Antibody replacements against the molybdopterin synthase sulfur carrier subunit

A tyrosine on a helix is the landmark of this site, offering both a ring to pack against and a hydroxyl for hydrogen bonding. It belongs to the bacterial molybdopterin synthase sulfur carrier subunit, whose nearby strands mix hydrophobic side chains with glutamates. All structures and binding outcomes here are computed, and none is measured.

Target sequence: MAIVFIPYVLRKYCDNKSIVEINASNLGELIENLKKLYPGTKAHIIEDGAIKPGVAAVVNHTTTTKGLLEKIDQDSEIHFINAVSGGIS

Starting antibody Fv: VH: EVQLVESGGGLVQPGGSLRLSCAASGFNFSDSVIHWVRQAPGKGLEWVASIDPDAGVASYADSVKGRFTISADTSKNTAYLQMNSLRAEDTAVYYCARNQAYRLGDNYISEGLFDYWGQGTLVTVSS VL: DIQMTQSPSSLSASVGDRVTITCRASQSIRDRLAWYQQKPGKAPKLLIYSASILQSGVPSRFSGSRSGTDFTLTISSLQPEDFATYYCQQYLKEPPTFGQGTKVEIK

Predicted structure:
């Protein structure tokens, strides 16, 4: 199963887990399956059918270029982070 | 120069309280996760607690939940460990340590390993 | 919690010896394994992260490897300053957990 690293701000929605294992074939499915396990998580990641402004999704060390269509497999590692630190000093 | 300096250790009776400080310098404190890791005399290392100062979110080892509180004051670049209801098994050198963060493309990833440690402060819980 | 089992608990070696220390995780931790060196009265020092990546400033005689859940720290030619206690640590999952340590002593 792919591994999702839970940022500190989302831990309260995930039973304080630091990681969650998810089966998914793409990032969109991964986020829906995360919501099914831990209600409330999707609203902090998705806005208007896309990744929220100010959130970066990192898949296997690369910021996604395909958004929710980004491919996921059982070796994938996913982070959701605040994107502003990468663009503003 | 990254520095972490612990203070506040000492001798305390069982059931007593003690507050440790970790003064940080040489890095962006509010963007860093700070941990407390302890080592009983002649024993190995045990993670105690962590805090993300920016998020204001803390985590605790089961052995200290309900008794210890980690906090941070970003205006002073200082983390604290309030230790209540102390027990003999809490006797240890207490280190504060920083999460390693690394650049991944245009983003930074924090991981739960410790690239800088303070010198430690000894807490002895004894009658 | 993920248990980290380290072996041996201690070893005696001479300067110039090849030293190997192993650490086993109780479940998969992928490559999220760190090695620390601790000298008496000092804080631990990070040597290796991601199972095999040397921390900046660490001599190249230190190396790390992974086979499944088994991890190895190797010192290719032991130096006088390498006599210390070594710890592995997993950092995939909270709580981060450490092996019990391996004391490397002069023979």
């Amino acid at each position: 199963m792919a591994i999702v690293f839970i940022p500190y701000v989302l831990r309260k929605y995930c039973d304080n887990k630091s990681i969650v294992e998810i089966n998914a074939s793409n990032l969109g499915e991964l986020i829906e399956n995360l919501k099914k396990l831990y209600p409330g998580t999707k609203a902090h990641i998705i806005e208007d059918g896309a990744i929220k402004p100010g959130v970066a999704a990192v898949v296997n060390h690369t910021t996604t270029t395909k958004g929710l269509l980004e491919k996921i497999d059982q070796d994938s590692e996913i982070h959701f982070i605040n994107a502003v630190s990468g663009g503003i000093s | 120069e990254v520095q972490l300096v612990e203070s506040g250790g000492g001798l305390v009776q069982p059931g007593g309280s003690l507050r440790l400080s970790c003064a940080a310098s040489g890095f962006n404190f509010s963007d860093s996760v700070i941990h407390w890791v302890r080592q009983a005399p002649g024993k190995g290392l045990e993670w105690v607690a962590s805090i993300d100062p920016d998020a204001g979110v803390a985590s605790y080892a089961d052995s200290v939940k309900g008794r210890f509180t980690i906090s941070a004051d970003t205006s002073k670049n200082t983390a604290y460990l309030q230790m209540n209801s102390l027990r003999a098994e809490d006797t240890a050198v207490y280190y504060c340590a920083r999460n390693q963060a690394y650049r991944l493309g245009d983003n930074y990833i924090s991981e739960g390993l410790f690239d800088y440690w303070g010198q430690g402060t000894l807490v002895t819980v004894s009658s | 919690d993920i248990q980290m089992t380290q072996s041996p608990s201690s070893l005696s070696a001479s300067v110039g010896d090849r030293v190997t220390i192993t650490c086993r995780a109780s479940q998969s931790i992928r490559d999220r394994l760190a090695w620390y060196q601790q000298k008496p009265g000092k804080a631990p020092k990070l040597l290796i992260y991601s199972a095999s990546i040397l921390q900046s400033g660490v001599p190249s005689r230190f190396s790390g490897s992974r086979s499944g859940t088994d991890f190895t720290l190797t010192i290719s030619s032991l130096q006088p300053e390498d006599f210390a206690t070594y710890y592995c640590q997993q950092y995939l999952k909270e709580p981060p957990t450490f092996g019990q340590g391996t004391k490397v002593e002069i023979k």

Binder residues carry H: for the heavy chain or L: for the light chain, and target residues have no prefix. Numbering runs sequentially along each chain. Each variant is made from, and compared with, the best design so far, called the incumbent.

1. What happens with H:Ser50 to Phe in CDR-H2 and L:Arg30 to Asn in CDR-L1? Prediction: Computed binding goes down sharply, and the starting design remains the incumbent. There, H:Ser50 hydrogen-bonds to Tyr8, while L:Arg30 forms a salt bridge with Glu77 and hydrogen bonds to the backbone of Met1, Gln74, Asp75 and Ser76. A short, neutral asparagine probably cannot sustain that network, but the variant cannot be placed reliably, so its contacts are unknown.

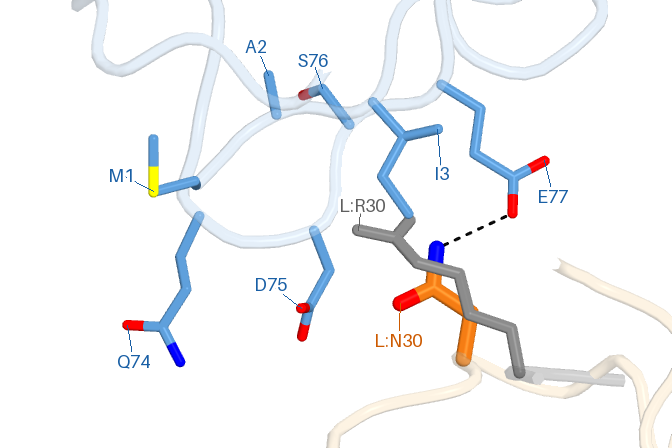
L:Arg30 to Asn, with the old side chain gray, the new one orange, and target residues including Met1, Asp75 and Glu77 blue. Dashes in these pictures mark polar contacts in a single prediction; a bond that most other predictions lack is treated as absent in the text.

2. How does the design fare with H:Ala55 to Val in CDR-H2 and H:Asn107 to Leu in CDR-H3? Prediction: The pair is computed to be favorable and is carried forward. H:Val55 packs against Val9, which alanine only grazes. H:Leu107 gives up a hydrogen bond to Thr63 and contact with Val58, lying instead against Ala56, Ile81 and Ala83. H:Tyr102 also gains a hydrogen bond to His61. Better hydrophobic packing at either position may explain the gain.

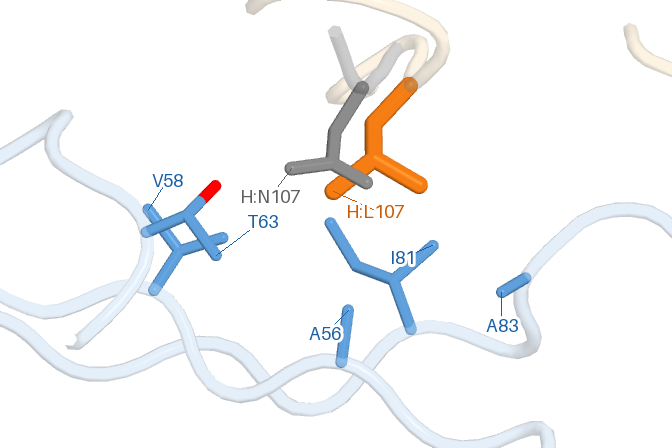
H:Asn107 to Leu, with target Ala56, Val58, Thr63, Ile81 and Ala83.

3. What follows from H:Ser50 to Asp, H:Leu104 to Arg, L:Arg32 to Gly and L:Lys93 to Arg? Prediction: Predicted binding is far weaker, and no trustworthy pose emerges. In the incumbent, H:Leu104 of CDR-H3 rests on Val58, His61 and Thr62, and L:Arg32 of CDR-L1 pairs with Glu77. Putting charge into the first contact and deleting the second are plausible costs, although the four replacements cannot be separated.

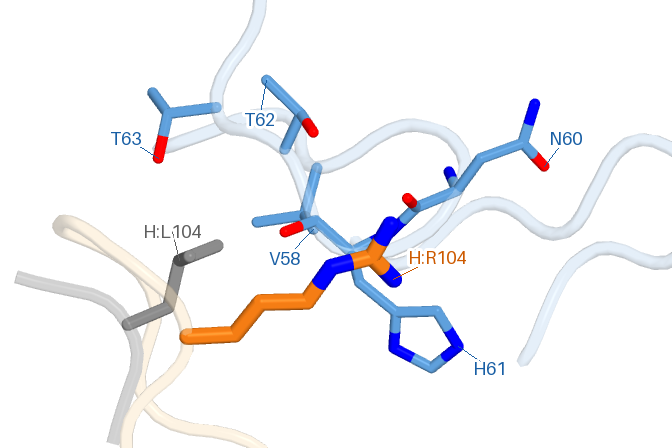
H:Leu104 to Arg, laid onto the earlier design's pose beside target Val58, His61 and Thr62.

4. What about H:Val33 to Thr, H:Asn99 to Asp, H:Leu107 to Tyr and L:Glu94 to Leu? Prediction: This variant is far inferior by the score. In CDR-L3, L:Leu94 keeps the backbone hydrogen bond to Ser18 but loses glutamate's salt bridge to Arg11 and hydrogen bond to Tyr8. Tyr8 also loses its contacts with H:33 in CDR-H1, H:Ser50 and H:Asp52, while H:Tyr107 no longer reaches Ala83. A loosened hold on the helix is the likely problem.

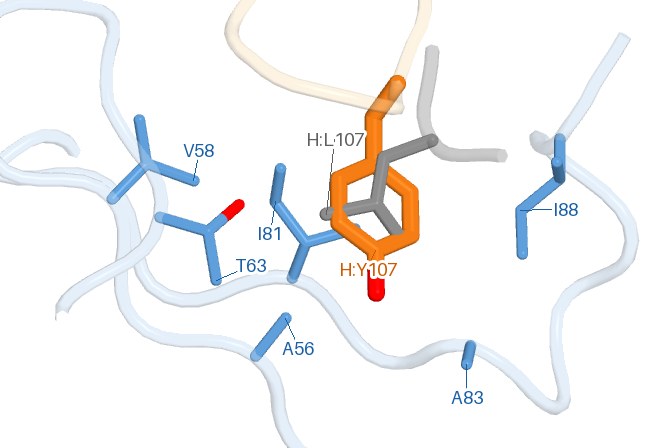
H:Leu107 to Tyr, near target Ala56, Ile81 and Ala83.

5. Where do H:Asp52 to Ser and H:Leu113 to Val take the design? Prediction: Computed binding is essentially unchanged, so the incumbent stays. In CDR-H2, serine packs against Tyr8 as aspartate does, and H:113 makes no lasting target contact in either form. Hydrogen bonds from H:Ser50 and L:Glu94 to Tyr8, and from H:Ser59 to Arg11, disappear. New packing of H:Val55 against Tyr8 may compensate.

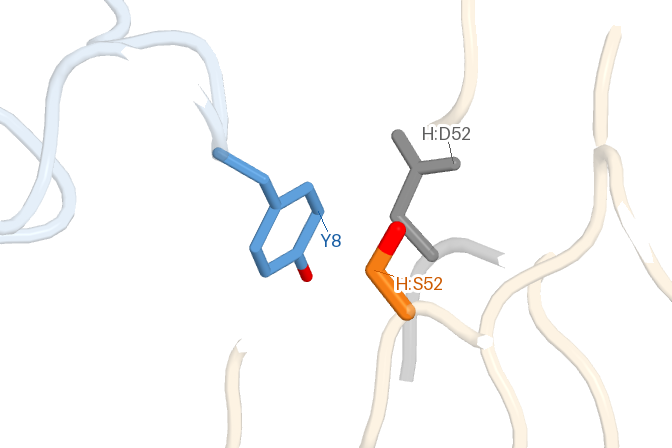
H:Asp52 to Ser, beside target Tyr8.

6. What is the effect of H:Leu104 to Phe with L:Arg30 to Leu? Prediction: The pair is predicted to weaken binding greatly, leaving no dependable model of the complex. Leucine could preserve some of L:Arg30's packing on Ile3, but its side chain offers neither charge for Glu77 nor hydrogen bonds for the target backbone. The larger ring at H:104 may also contribute.

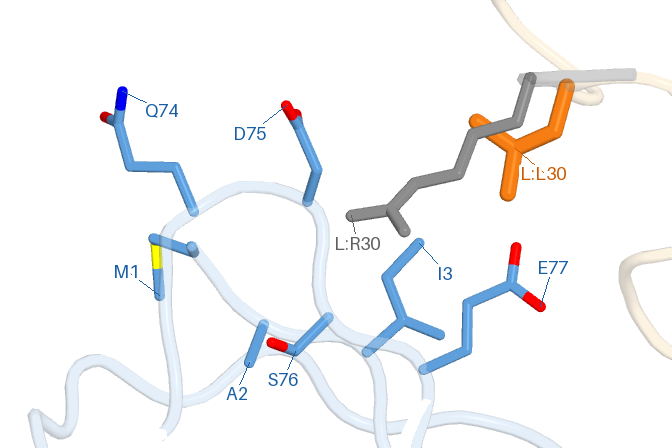
L:Arg30 to Leu, among target Met1, Ile3, Asp75 and Glu77.

7. How do H:Asp52 to Ser, H:Asp54 to Ser, H:Leu104 to Tyr and H:Leu107 to Gly work together? Prediction: Computed binding goes up, and all four enter the incumbent. H:Tyr104 retains packing on Val58 and His61 and adds a hydrogen bond to the His61 backbone. H:Ser52 still meets Tyr8, and H:54 has no stable contact before or after. Yet H:Gly107 surrenders leucine's packing, and hydrogen bonds to Tyr8, Arg11 and His61 are lost elsewhere, so the contacts do not readily explain the gain.

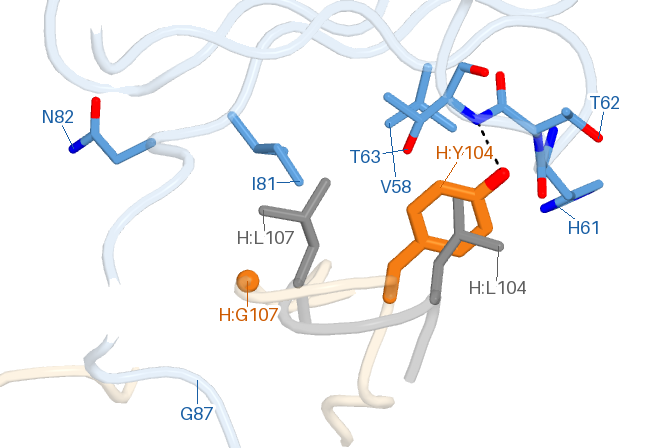
H:Leu104 to Tyr and H:Leu107 to Gly, with target Val58, His61, Ile81 and Asn82.

8. What comes of H:Tyr104 to Leu, L:Lys93 to Arg and L:Pro96 to Leu? Prediction: Predicted binding is stronger, making this the incumbent. In CDR-L3, L:Arg93 keeps lysine's packing on Ile19 and adds a salt bridge to Glu21, perhaps through its longer reach. The restored H:Leu104 loses tyrosine's hydrogen bond but touches His79 as well as Val58 and His61. H:Ser59 regains Arg11, and H:Asp106 makes a backbone hydrogen bond to Thr63. L:96 has no persistent target contact, so any contribution there is probably indirect.

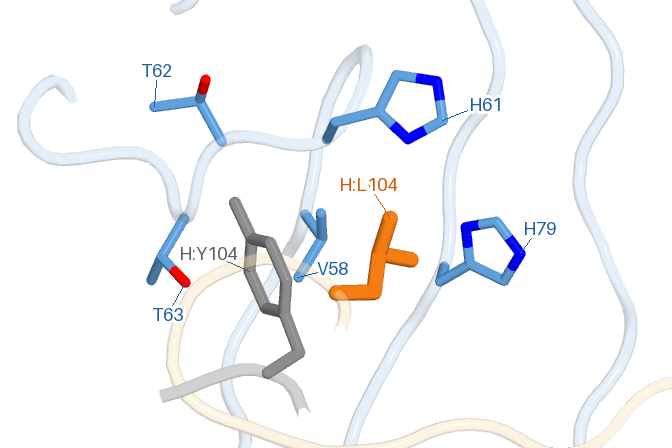
H:Tyr104 to Leu, beside target Val58, His61 and His79.

9. What should we expect from H:Ser50 to Ala, H:Asp106 to Phe and H:Tyr108 to Ala? Prediction: The variant is about level by the score and is not kept. The pose shifts, and H:Phe106 trades the Thr63 bond for packing on Ala56 and Ala83 and a backbone hydrogen bond with Val84. H:50 and H:108 only skim the target in either form. Contacts come and go elsewhere, and the changes appear to cancel.

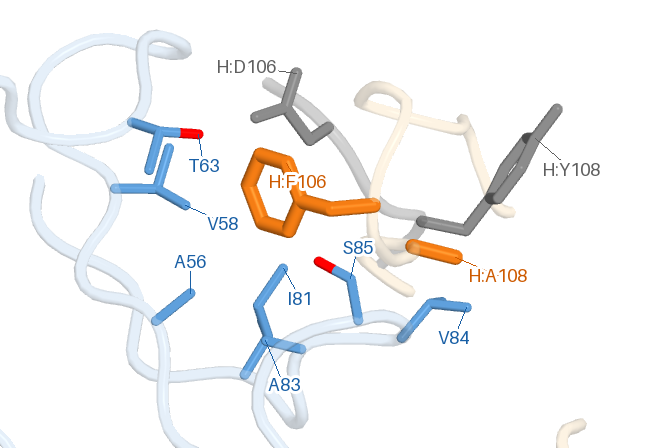
H:Asp106 to Phe and H:Tyr108 to Ala, with target Ala56, Thr63, Ile81, Ala83 and Val84.

10. How does the complex respond to H:Glu111 to Val and L:Arg93 to Trp? Prediction: The pair is computed to be highly unfavorable. Tryptophan lies against Ile19 and Glu21 but cannot form the salt bridge, and neighboring L:Glu94 loses its backbone hydrogen bond to Ser18. In CDR-H3, H:111 loses only a faint contact with Phe5. This suggests that bulk at L:93 is a poor substitute for charge.

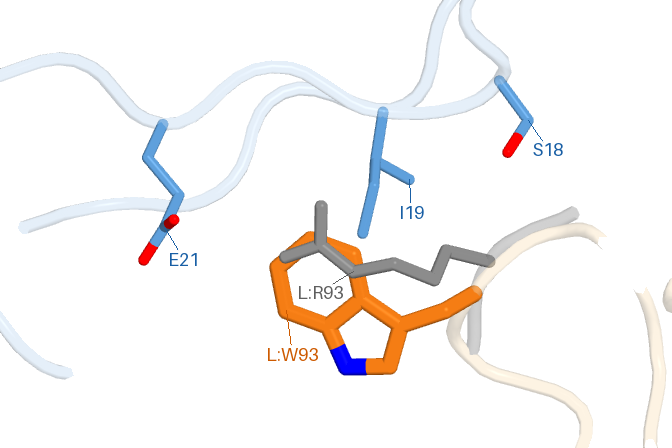
L:Arg93 to Trp, beside target Ser18, Ile19 and Glu21.

11. What do H:Ser54 to Phe, H:Gly105 to Asp and L:Arg30 to Phe bring? Prediction: Computed binding goes down steeply. L:Phe30 keeps only the packing on Ile3, losing arginine's salt bridge and its hydrogen bonds to the target backbone. L:Asp31 now sits close to Glu77, where like charges probably repel. Neither new heavy-chain residue engages the target consistently, and contacts with Tyr8, Arg11 and His61 are lost elsewhere.

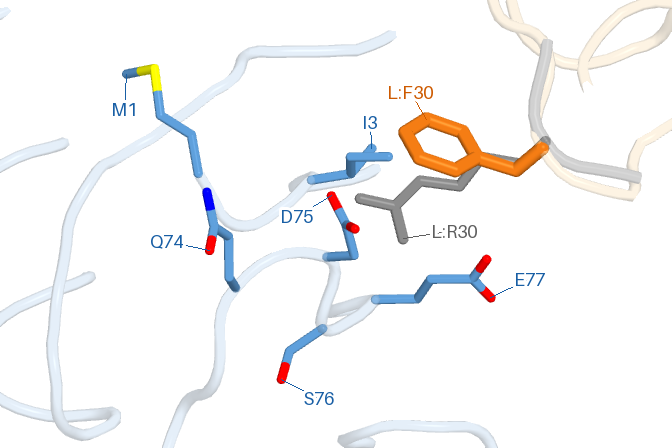
L:Arg30 to Phe, among target Met1, Ile3, Asp75 and Glu77.

12. What results from H:Val55 to Ile, H:Ser59 to Gly and H:Asp106 to Asn? Prediction: Predicted binding is weaker. Isoleucine covers Tyr8 and Val9 just as valine does. Glycine at H:59 in CDR-H2 removes the hydrogen bond to Arg11, H:Asn106 exchanges the Thr63 bond for contact with Ala83, and H:Leu104 leaves His79. Any of these losses could account for the decline.

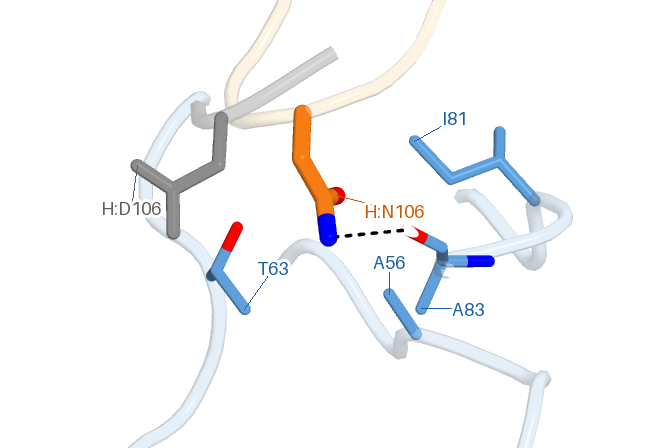
H:Asp106 to Asn, near target Thr63 and Ala83.

13. How about H:Ser59 to Tyr, H:Tyr108 to Val and L:Arg30 to Glu? Prediction: These replacements are predicted to weaken binding severely. The variant's placement is too uncertain to read, so we must reason from the incumbent. Glutamate at L:30 would face Glu77 with a like charge, and tyrosine may be too large where H:Ser59 meets Arg11.

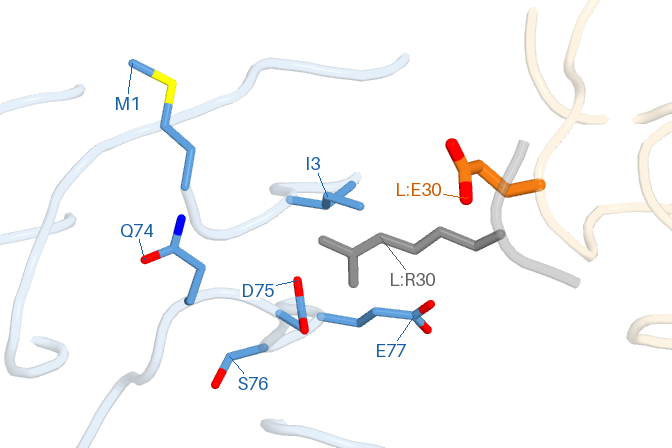
L:Arg30 to Glu, with target Gln74, Asp75 and Glu77.

14. Where do H:Val57 to Glu, H:Ile109 to Thr and L:Arg32 to Val lead? Prediction: By the score, this variant is greatly inferior, and its binding geometry is unresolved. In the incumbent, H:Val57 of CDR-H2 lies against Tyr8 and Arg11, H:Ile109 of CDR-H3 rests on His79, and L:Arg32 pairs with Glu77. Any attraction between the new glutamate and Arg11 seems insufficient to offset making these packing residues polar and removing that salt bridge.

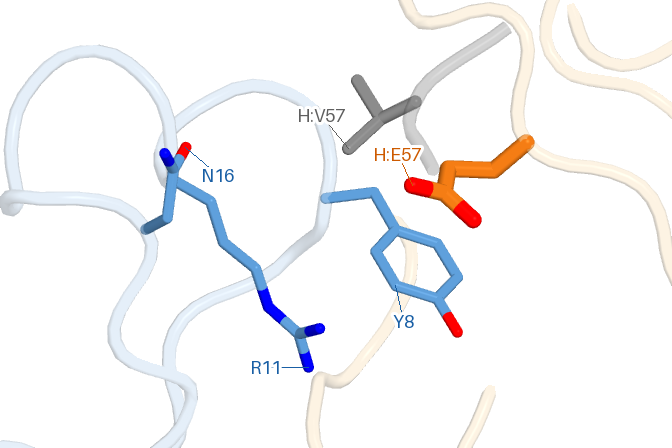
H:Val57 to Glu, near target Tyr8, Arg11 and Asn16.

15. What changes with H:Val33 to Met, H:Ser52 to Met and L:Leu92 to Trp? Prediction: Predicted binding is much weaker. Both methionines still touch Tyr8, and L:Trp92 in CDR-L3 keeps leucine's contacts with Ile3, Phe5 and Ile19 while adding Glu77. L:Glu94 gains a hydrogen bond to Tyr8, but H:Val55 loses Tyr8, H:Ser59 loses Arg11 and L:Arg30 loses Met1. The larger side chains may be displacing their neighbors.

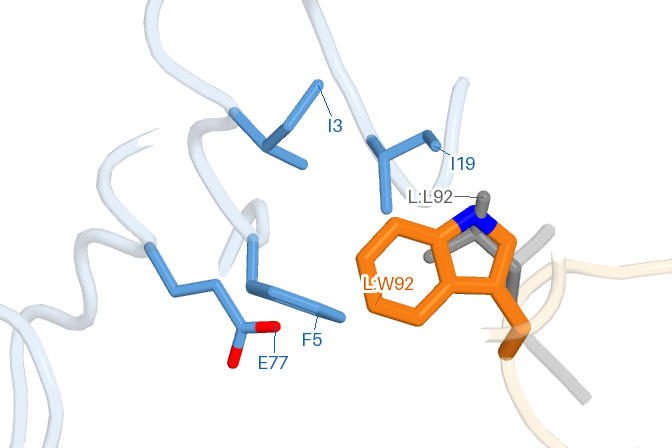
L:Leu92 to Trp, among target Ile3, Phe5, Ile19 and Glu77.

16. What do you expect of H:Val55 to Ala, H:Asn99 to Val and L:Arg93 to Lys? Prediction: The combination is computed to be unfavorable. H:Ala55 keeps Tyr8 but loses Val9, L:Lys93 keeps Ile19 but loses the Glu21 salt bridge, and H:99 in CDR-H3 gives up a marginal contact with Tyr8. This fits a benefit from valine at H:55 and arginine at L:93, without isolating either.

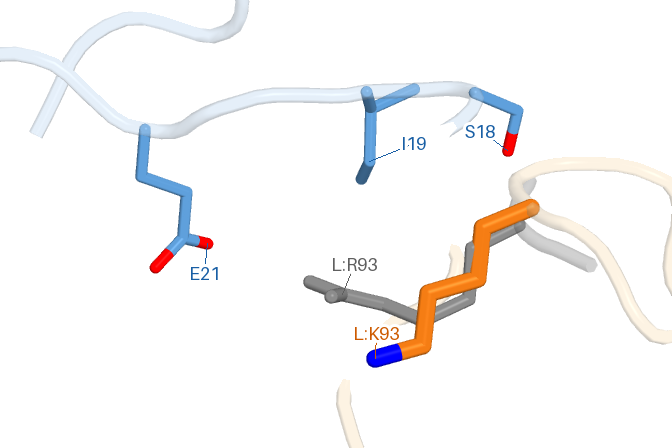
L:Arg93 to Lys, beside target Ser18, Ile19 and Glu21.

The best design overall is variant 8, whose predicted binding is far stronger than that of the starting design. It carries H:Asp52 to Ser, H:Asp54 to Ser, H:Ala55 to Val, H:Asn107 to Gly, L:Lys93 to Arg and L:Pro96 to Leu, and its interface is modelled with confidence.

Final sequence: VH: EVQLVESGGGLVQPGGSLRLSCAASGFNFSDSVIHWVRQAPGKGLEWVASISPSVGVASYADSVKGRFTISADTSKNTAYLQMNSLRAEDTAVYYCARNQAYRLGDGYISEGLFDYWGQGTLVTVSS VL: DIQMTQSPSSLSASVGDRVTITCRASQSIRDRLAWYQQKPGKAPKLLIYSASILQSGVPSRFSGSRSGTDFTLTISSLQPEDFATYYCQQYLREPLTFGQGTKVEIK

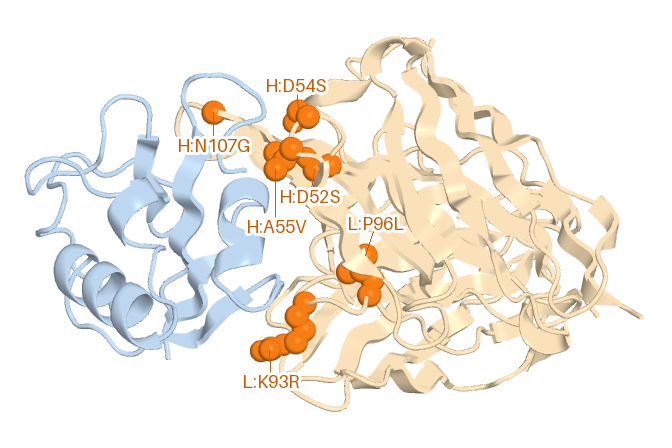
The whole final complex, with the target pale blue, the binder pale orange and side chains that differ from the start as orange spheres.

What, then, does this target want? Because replacements always come in groups, each preference is an inference. The predictions favor arginines facing the strand glutamates: L:Arg30 and L:Arg32 at Glu77, and L:Arg93 at Glu21. The case is strongest for L:Arg30, which also bonds to the target backbone, since every variant replacing it has far weaker computed binding.

Around the helix, the predictions favor compact side chains, with H:Val33, H:Ser52, H:Val55 and H:Val57 surrounding Tyr8, while L:Glu94 and H:Ser59 supply an acid and a hydroxyl for Arg11. On the strands they favor aliphatic packing, with L:Leu92 over Ile3, Phe5 and Ile19, H:Leu104 over Val58 and the adjacent His61, and H:Ile109 on His79. CDR-H3 allows some latitude, accommodating tyrosine at H:104 and quite different side chains from H:106 to H:108. The predictions argue against removing the charges that make salt bridges, bringing an acid toward Glu77, making the hydrophobic contacts polar, or adding bulk around Tyr8 and at L:92 together.